Q: The target is a phage tail protein: MALTEQERAVLLARLDEAREALHQMELGRAEISLSYNGESVTYAAANIGALRQYVRDLEAKLGLRRFARARSRGVIFG

The starting antibody, with each chain numbered sequentially, is: VH: EVKLEESGGGLVQPGGSMKLSCVASGFSLSKYDMNWVRQSPEKGLDWVAEILTKKLKLVTHYAESVKGRFTISRDDSKNSVYLQMNNLRPEDTGIYYCTPLDIDDDYWGQGTLVTVSA VL: DVVMTQTPLSLPVSLGDQASISCRSSQSVEDFQGFNSLHWFLQKPGQSPKLLIYKVSNRYSGVPERFSGSGSGTDFTLKISRVEAEDLGVYFCSQHSLASITFGGGTKLEIK

The predicted pose of the binder on its target:
């Protein structure tokens, strides 16, 4: 599946936002909300795995994953 | 009370230009990616353009049929979204709606009619 | 782009009948959470479209229980268990994938 330049630009913007959100939560922020595809989703400890998966899915669609995805490098964030 | 109100439509000749406006009241547009969707008897509902939030750097996305001719923009301080349409063609005729296309907040305006005819 | 194909284009019914409308996508409409981002709108005469069903099977606020959605993969169905006069109009399916938004061609629900 080939992305148009416009589709790529949209996905890159959402990836940047998602990565920043994940980073803030790993730094200890209790909740963060993202709004995309006509839906608002609030992420917290109970569903942070969904945010990680969202980041991975965006990276895959953009062709940015160069290796098989490592689920964890033996590090638990918490 | 939540309301979206489109305006600026009318009759225009092929090759002409027109600018549509959409003003929100009762809620802040700044939280939503915003869209223009048009409707004609021949083509039904046809997505036209999207502009993301300022947080998402106002990224825009256009249907291939309007790319290069139409420009979507927003002014969150005026709670408004715009569609500049240039080099209009008869196939651009339709009712133009402004909407976030949001499953939590299903907001649509009444539409504004654009007629492109010689 | 994801092409959304609706059938039938016109669906004549009698009041009280069950109605069934089909929507097929040319490719997956799955979102980041693994849900199909497939929605249904109803446009009554002289009105703007209104969201009816989101993510295949969830009724939007205020939508009667006689409306139900189902489907998986690329094949989706909207059912109305007992058609009432207020249900008449044009039904559109749509998909809202991460990179595109497209609509089906519409199905007009009308009285025989």

All structures and binding changes here are computed predictions, not laboratory measurements.

What does heavy V59M do, in CDR-H2?

A: The starting antibody has no reliable pose, so Val59 has no assignable partners. Methionine is expected to reduce affinity, and the pose stays uncertain.

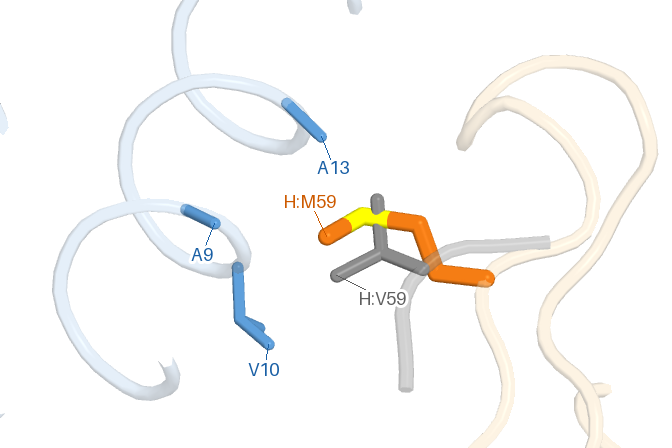
Heavy V59M near target Ala9, Val10 and Ala13, with the old side chain gray, the new one orange and target residues blue. Each close-up shows one of several predicted models, with close polar atoms joined by dashes; the text counts only contacts that most of the models share.

Q: And heavy D33F, in CDR-H1?

A: Asp33 likewise has no dependable contacts yet. Trading its charge for an aromatic ring lowers predicted affinity, with no trustworthy pose to explain why.

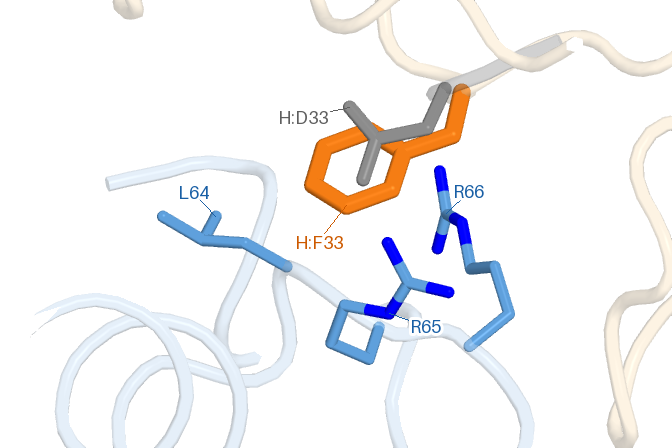
Heavy D33F near target Leu64, Arg65 and Arg66, with the old binder overlaid on the new pose.

Q: What about light S97D with L98N, in CDR-L3?

A: Neither original residue can be placed against the target. This more polar pair is expected to reduce affinity, and the docking remains unresolved.

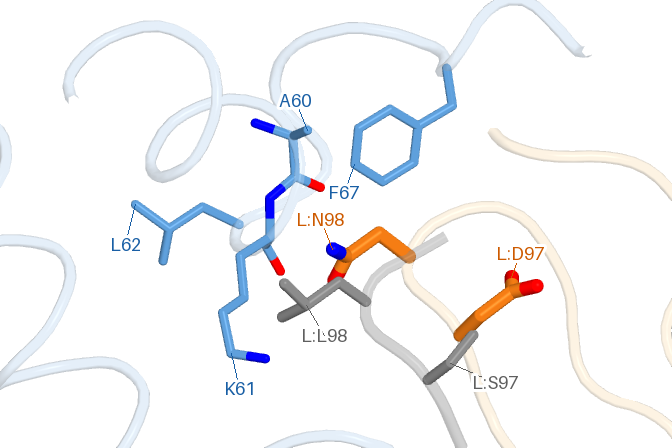
Light S97D and L98N near target Ala60, Lys61, Leu62 and Phe67, with the old binder overlaid on the new pose.

Q: Does heavy D104K matter, in CDR-H3?

A: The partners of Asp104 are uncertain. Reversing its charge leaves expected affinity about the same and settles no pose, so aspartate stays.

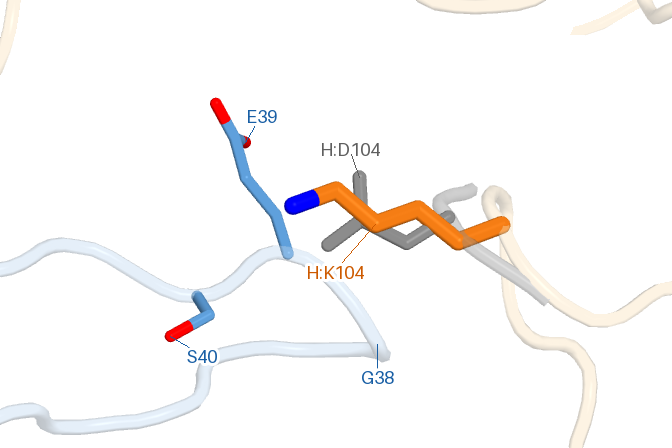
Heavy D104K near target Gly38, Glu39 and Ser40.

Q: How does light Q33M fare, in CDR-L1?

A: Gln33 has no established contacts at this stage. Predicted affinity falls, and the methionine cannot be reliably placed either.

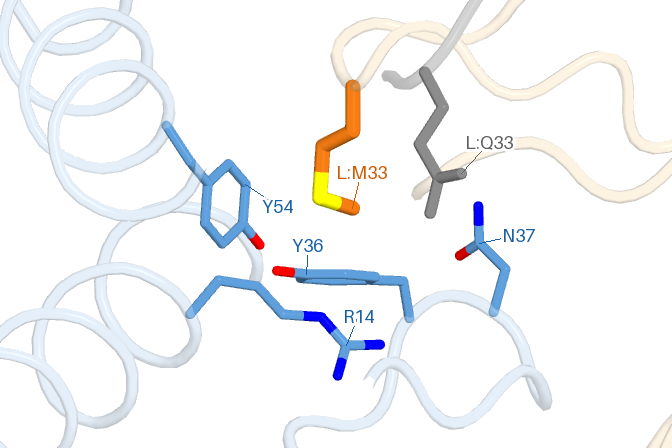
Light Q33M near target Arg14, Tyr36, Asn37 and Tyr54, with the old binder overlaid on the new pose.

Q: And heavy L52I, in CDR-H2?

A: What Leu52 touches is also unclear. Moving its branch point is expected to reduce affinity, again without a convincing pose. The starting antibody remains the current lead.

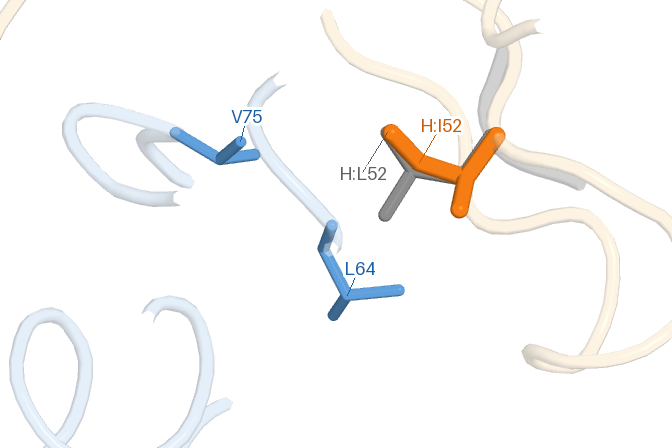
Heavy L52I near target Leu64 and Val75, with the old binder overlaid on the new pose.

Q: What happens with heavy K55R, light S37F and light H96R together?

A: None of the old residues has a defined partner. This candidate is expected to enhance affinity greatly and becomes the current lead, with a credible pose. Heavy Arg55 forms a salt bridge with target Glu17 and a hydrogen bond to the backbone of target Ser33. Light Phe37 rests against target Tyr36 and Asn37, and light Arg96 also meets Asn37. Anchoring both a helix and the region around Asn37 may fix the orientation, though no single mutation can be credited.

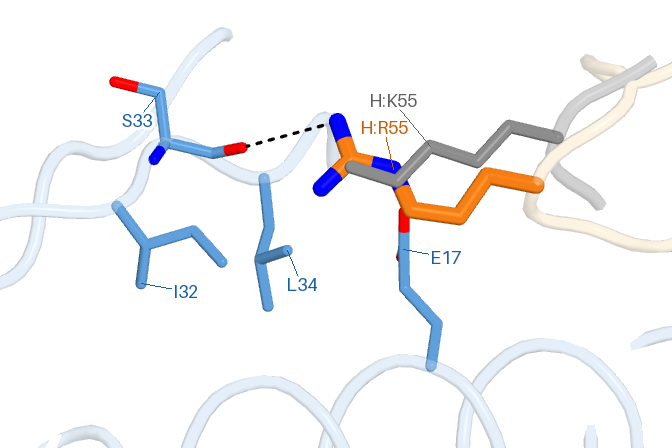
Heavy K55R near target Glu17, Ile32, Ser33 and Leu34.

Q: What does light A99R do, in CDR-L3?

A: Ala99 sits against target Gln6 and Glu7. A large reduction in affinity is expected. Arginine gains a salt bridge to Glu7 and a hydrogen bond to the target's Ala2 backbone, and light Leu98 reaches target Val10, but heavy Lys67 loses Gln6. The bulkier side chain may disturb a close fit.

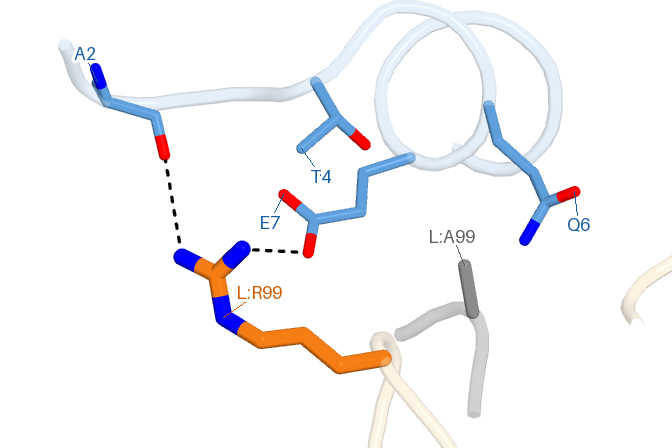
Light A99R near target Ala2, Thr4, Gln6 and Glu7.

Q: And light S97G?

A: Ser97 makes no lasting target contact. Glycine is expected to enhance affinity and is carried forward. It makes no steady contact either, so any benefit may come from backbone freedom in CDR-L3.

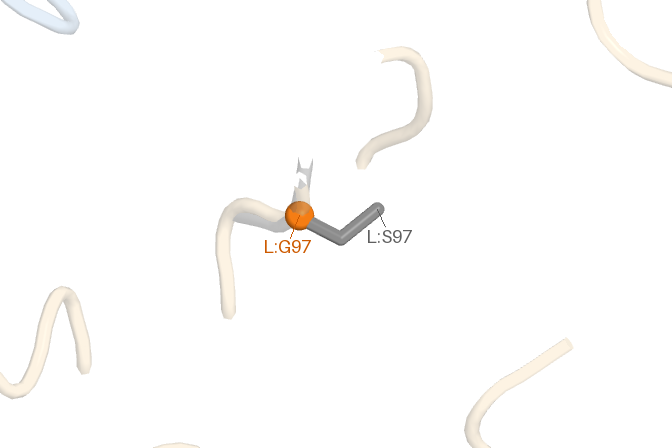
Light S97G, with no target residue close enough to draw.

Q: How about heavy L52H with light D31Y and F35Y?

A: Heavy Leu52 grazes target Val10 and Arg14, while light Asp31 and Phe35 brush target Asn37 and Tyr36, respectively. Predicted affinity drops sharply and the pose becomes unreliable. The new rings may fit poorly, but their effects cannot be separated.

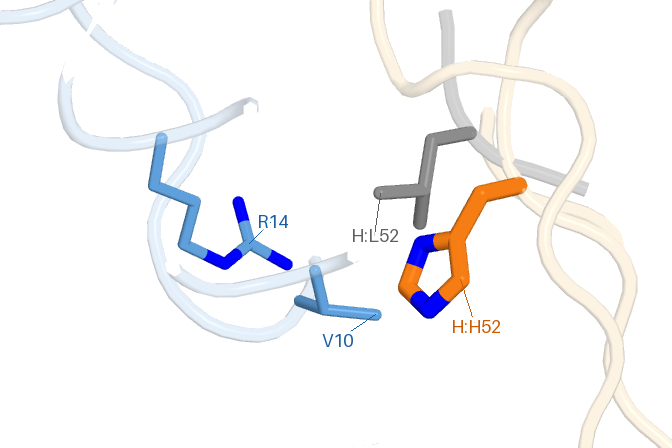
Heavy L52H near target Val10 and Arg14.

Q: What about light F35K, in CDR-L1?

A: Phe35 only skims target Tyr36. Enhanced affinity is expected, making this the current lead. Lysine forms a salt bridge with target Glu39, which apparently outweighs two lost hydrogen bonds: heavy Asp104 to the target's Ser40 backbone, and light Gln33 to target Asp57.

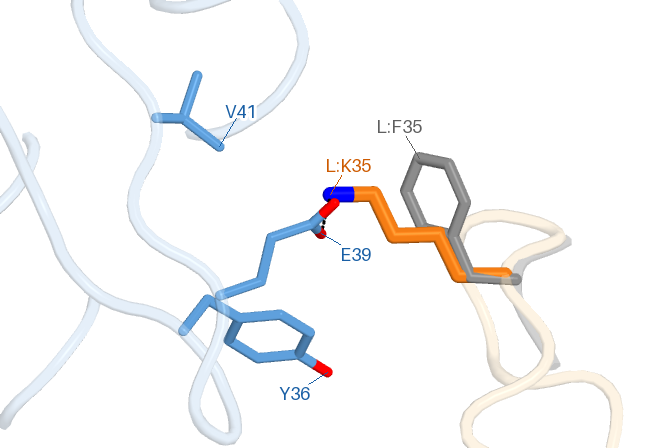
Light F35K near target Tyr36, Glu39 and Val41.

Q: And light Q33G?

A: Gln33 lies against target Tyr54 and Asp57. Expected affinity is essentially unchanged, so glutamine stays. Glycine gives up those contacts and light Phe32 loses target Leu11, but light Asp31 and Phe32 both reach target Tyr36, perhaps compensating.

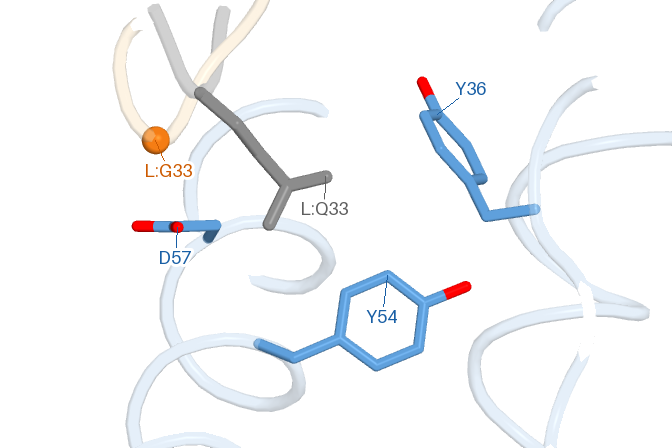
Light Q33G near target Tyr36, Tyr54 and Asp57.

Q: What comes of heavy L56V with light R96P and L98M?

A: Heavy Leu56 covers target Ala13, Arg14 and Glu17. Light Arg96 hydrogen-bonds to target Asn37, and light Leu98 contacts target Glu7 and Leu11. The combination is expected to reduce affinity substantially. Valine loses Arg14, proline loses the hydrogen bond, and methionine keeps only Leu11. Although other contacts shift both ways, these losses together plausibly loosen the interface.

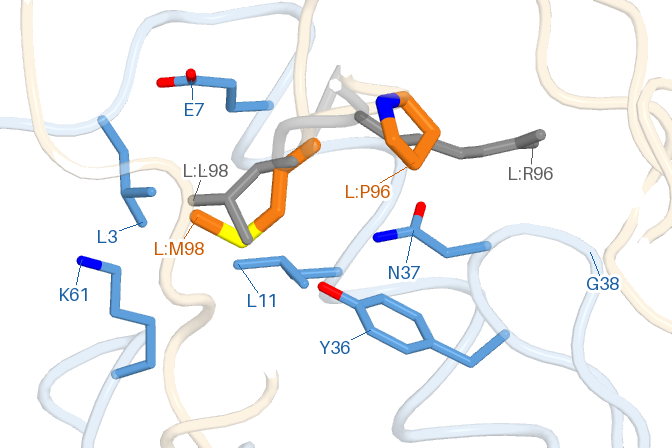
Light R96P and L98M near target Glu7, Leu11, Tyr36 and Asn37.

Q: And heavy L52V with light F32G?

A: Heavy Leu52 touches target Val10, and light Phe32 nestles among target Leu11, Asp57, Leu58 and Lys61. Affinity is expected to fall steeply, and no reliable pose survives. Removing a ring that spans two helices is a likely cause, though the shorter valine could contribute.

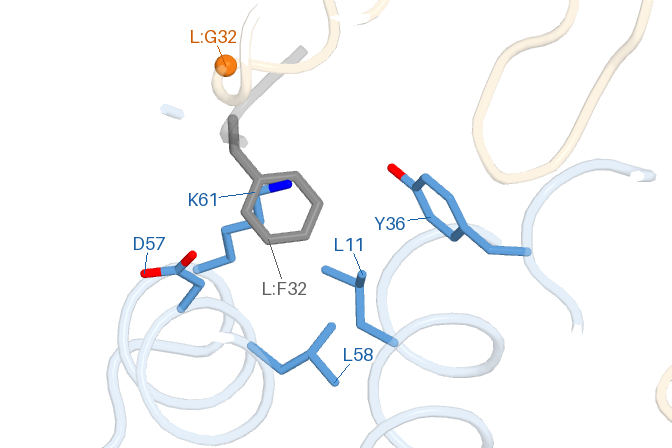
Light F32G near target Leu11, Tyr36, Asp57, Leu58 and Lys61.

Q: How do heavy R55Q, heavy L56N and light G97M fare?

A: Heavy Arg55 holds target Glu17 and the Ser33 backbone, heavy Leu56 covers target Ala13, Arg14 and Glu17, and light Gly97 grazes target Asn37. Predicted affinity is greatly reduced. Gln55 hardly reaches Glu17, Asn56 offers only a hydrogen bond to it, and Met97 still just brushes Asn37. Losing both charge pairing and nonpolar cover on this helix probably hurts.

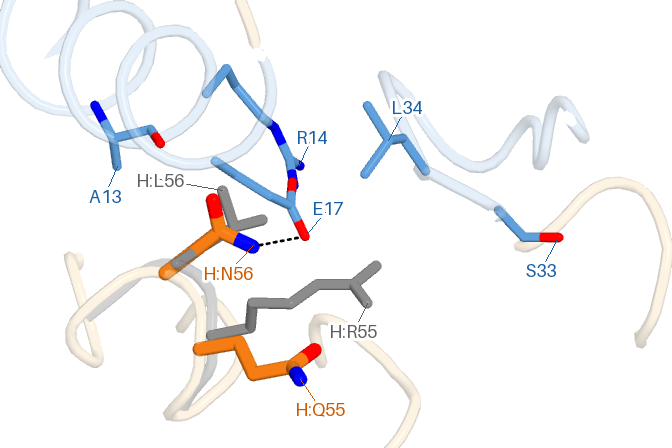
Heavy R55Q and L56N near target Ala13, Arg14, Glu17 and Ser33.

Q: What about light Q33M with I101V?

A: Gln33 contacts target Tyr54 and Asp57, while Ile101 in CDR-L3 has no steady partner. The pair is expected to enhance affinity and is kept. Met33 adds target Tyr36 to those contacts, and the light Gly97 backbone gains a hydrogen bond to target Asn37. Val101 stays off the target. Flexible methionine plausibly suits the two tyrosines, but Q33M alone lowered predicted affinity in the starting antibody, so the gain may depend on the established pose or on I101V.

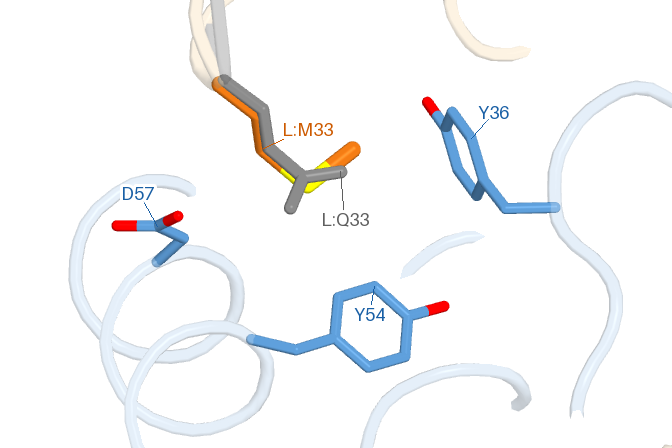
Light Q33M near target Tyr36, Tyr54 and Asp57.

Q: And light F32W with M33N?

A: Phe32 contacts target Leu11, Asp57, Leu58 and Lys61, and Met33 contacts target Tyr36, Tyr54 and Asp57. Reduced affinity is expected. Tryptophan retains the ring's partners and adds a hydrogen bond to Tyr36, but asparagine only skims Tyr54 and Asp57. Since glycine was tolerated at position 33 earlier, lost packing may not be the whole explanation; the larger ring could also be at fault.

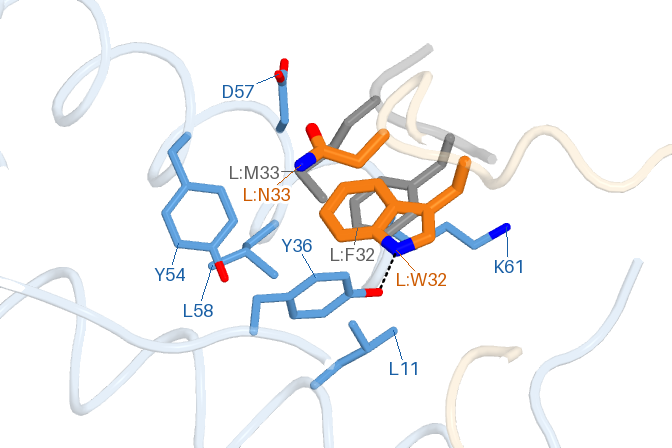
Light F32W and M33N near target Leu11, Tyr36, Tyr54, Asp57, Leu58 and Lys61.

Q: Which candidate is best overall?

A: The one carrying heavy K55R and light Q33M, F35K, S37F, H96R, S97G and I101V. It has a confidently modelled interface and is expected to enhance affinity greatly over the start.

Its sequence is: VH: EVKLEESGGGLVQPGGSMKLSCVASGFSLSKYDMNWVRQSPEKGLDWVAEILTKRLKLVTHYAESVKGRFTISRDDSKNSVYLQMNNLRPEDTGIYYCTPLDIDDDYWGQGTLVTVSA VL: DVVMTQTPLSLPVSLGDQASISCRSSQSVEDFMGKNFLHWFLQKPGQSPKLLIYKVSNRYSGVPERFSGSGSGTDFTLKISRVEAEDLGVYFCSQRGLASVTFGGGTKLEIK

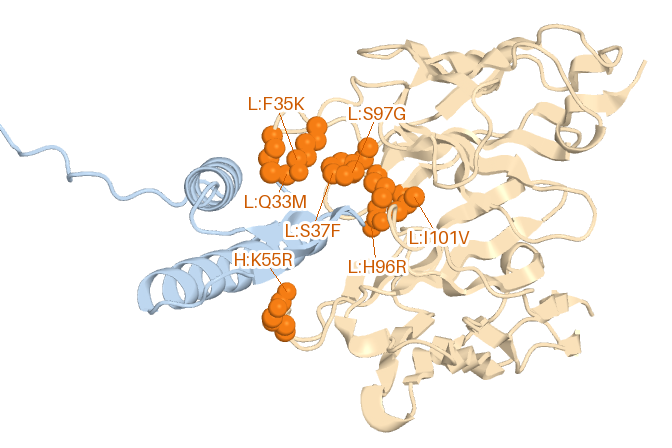
The final complex, with the target pale blue, the binder pale orange and side chains that differ from the start as orange spheres.

Q: What does this target want from a binder?

A: The predictions favor complementary charges beside close nonpolar packing. Along the target's first helix, heavy Arg55 pairs with Glu17 and heavy Asp33 with Arg14, while heavy Leu56, heavy Val59 and light Leu98 supply hydrophobic cover. At the target's Tyr36 to Glu39 turn, light Lys35 and light Lys55 pair with Glu39, light Phe37 provides an aromatic face, and light Arg96 and the flexible Gly97 meet Asn37. Light Phe32 bridges target Leu11 and Leu58, with light Met33 against the nearby tyrosines.

They disfavor bulky arginine at light 99, even with its added salt bridge. Judging from combined mutations, they also argue against replacing heavy Leu52, shortening heavy Arg55 or Leu56, putting proline at light 96, or removing the ring of light Phe32.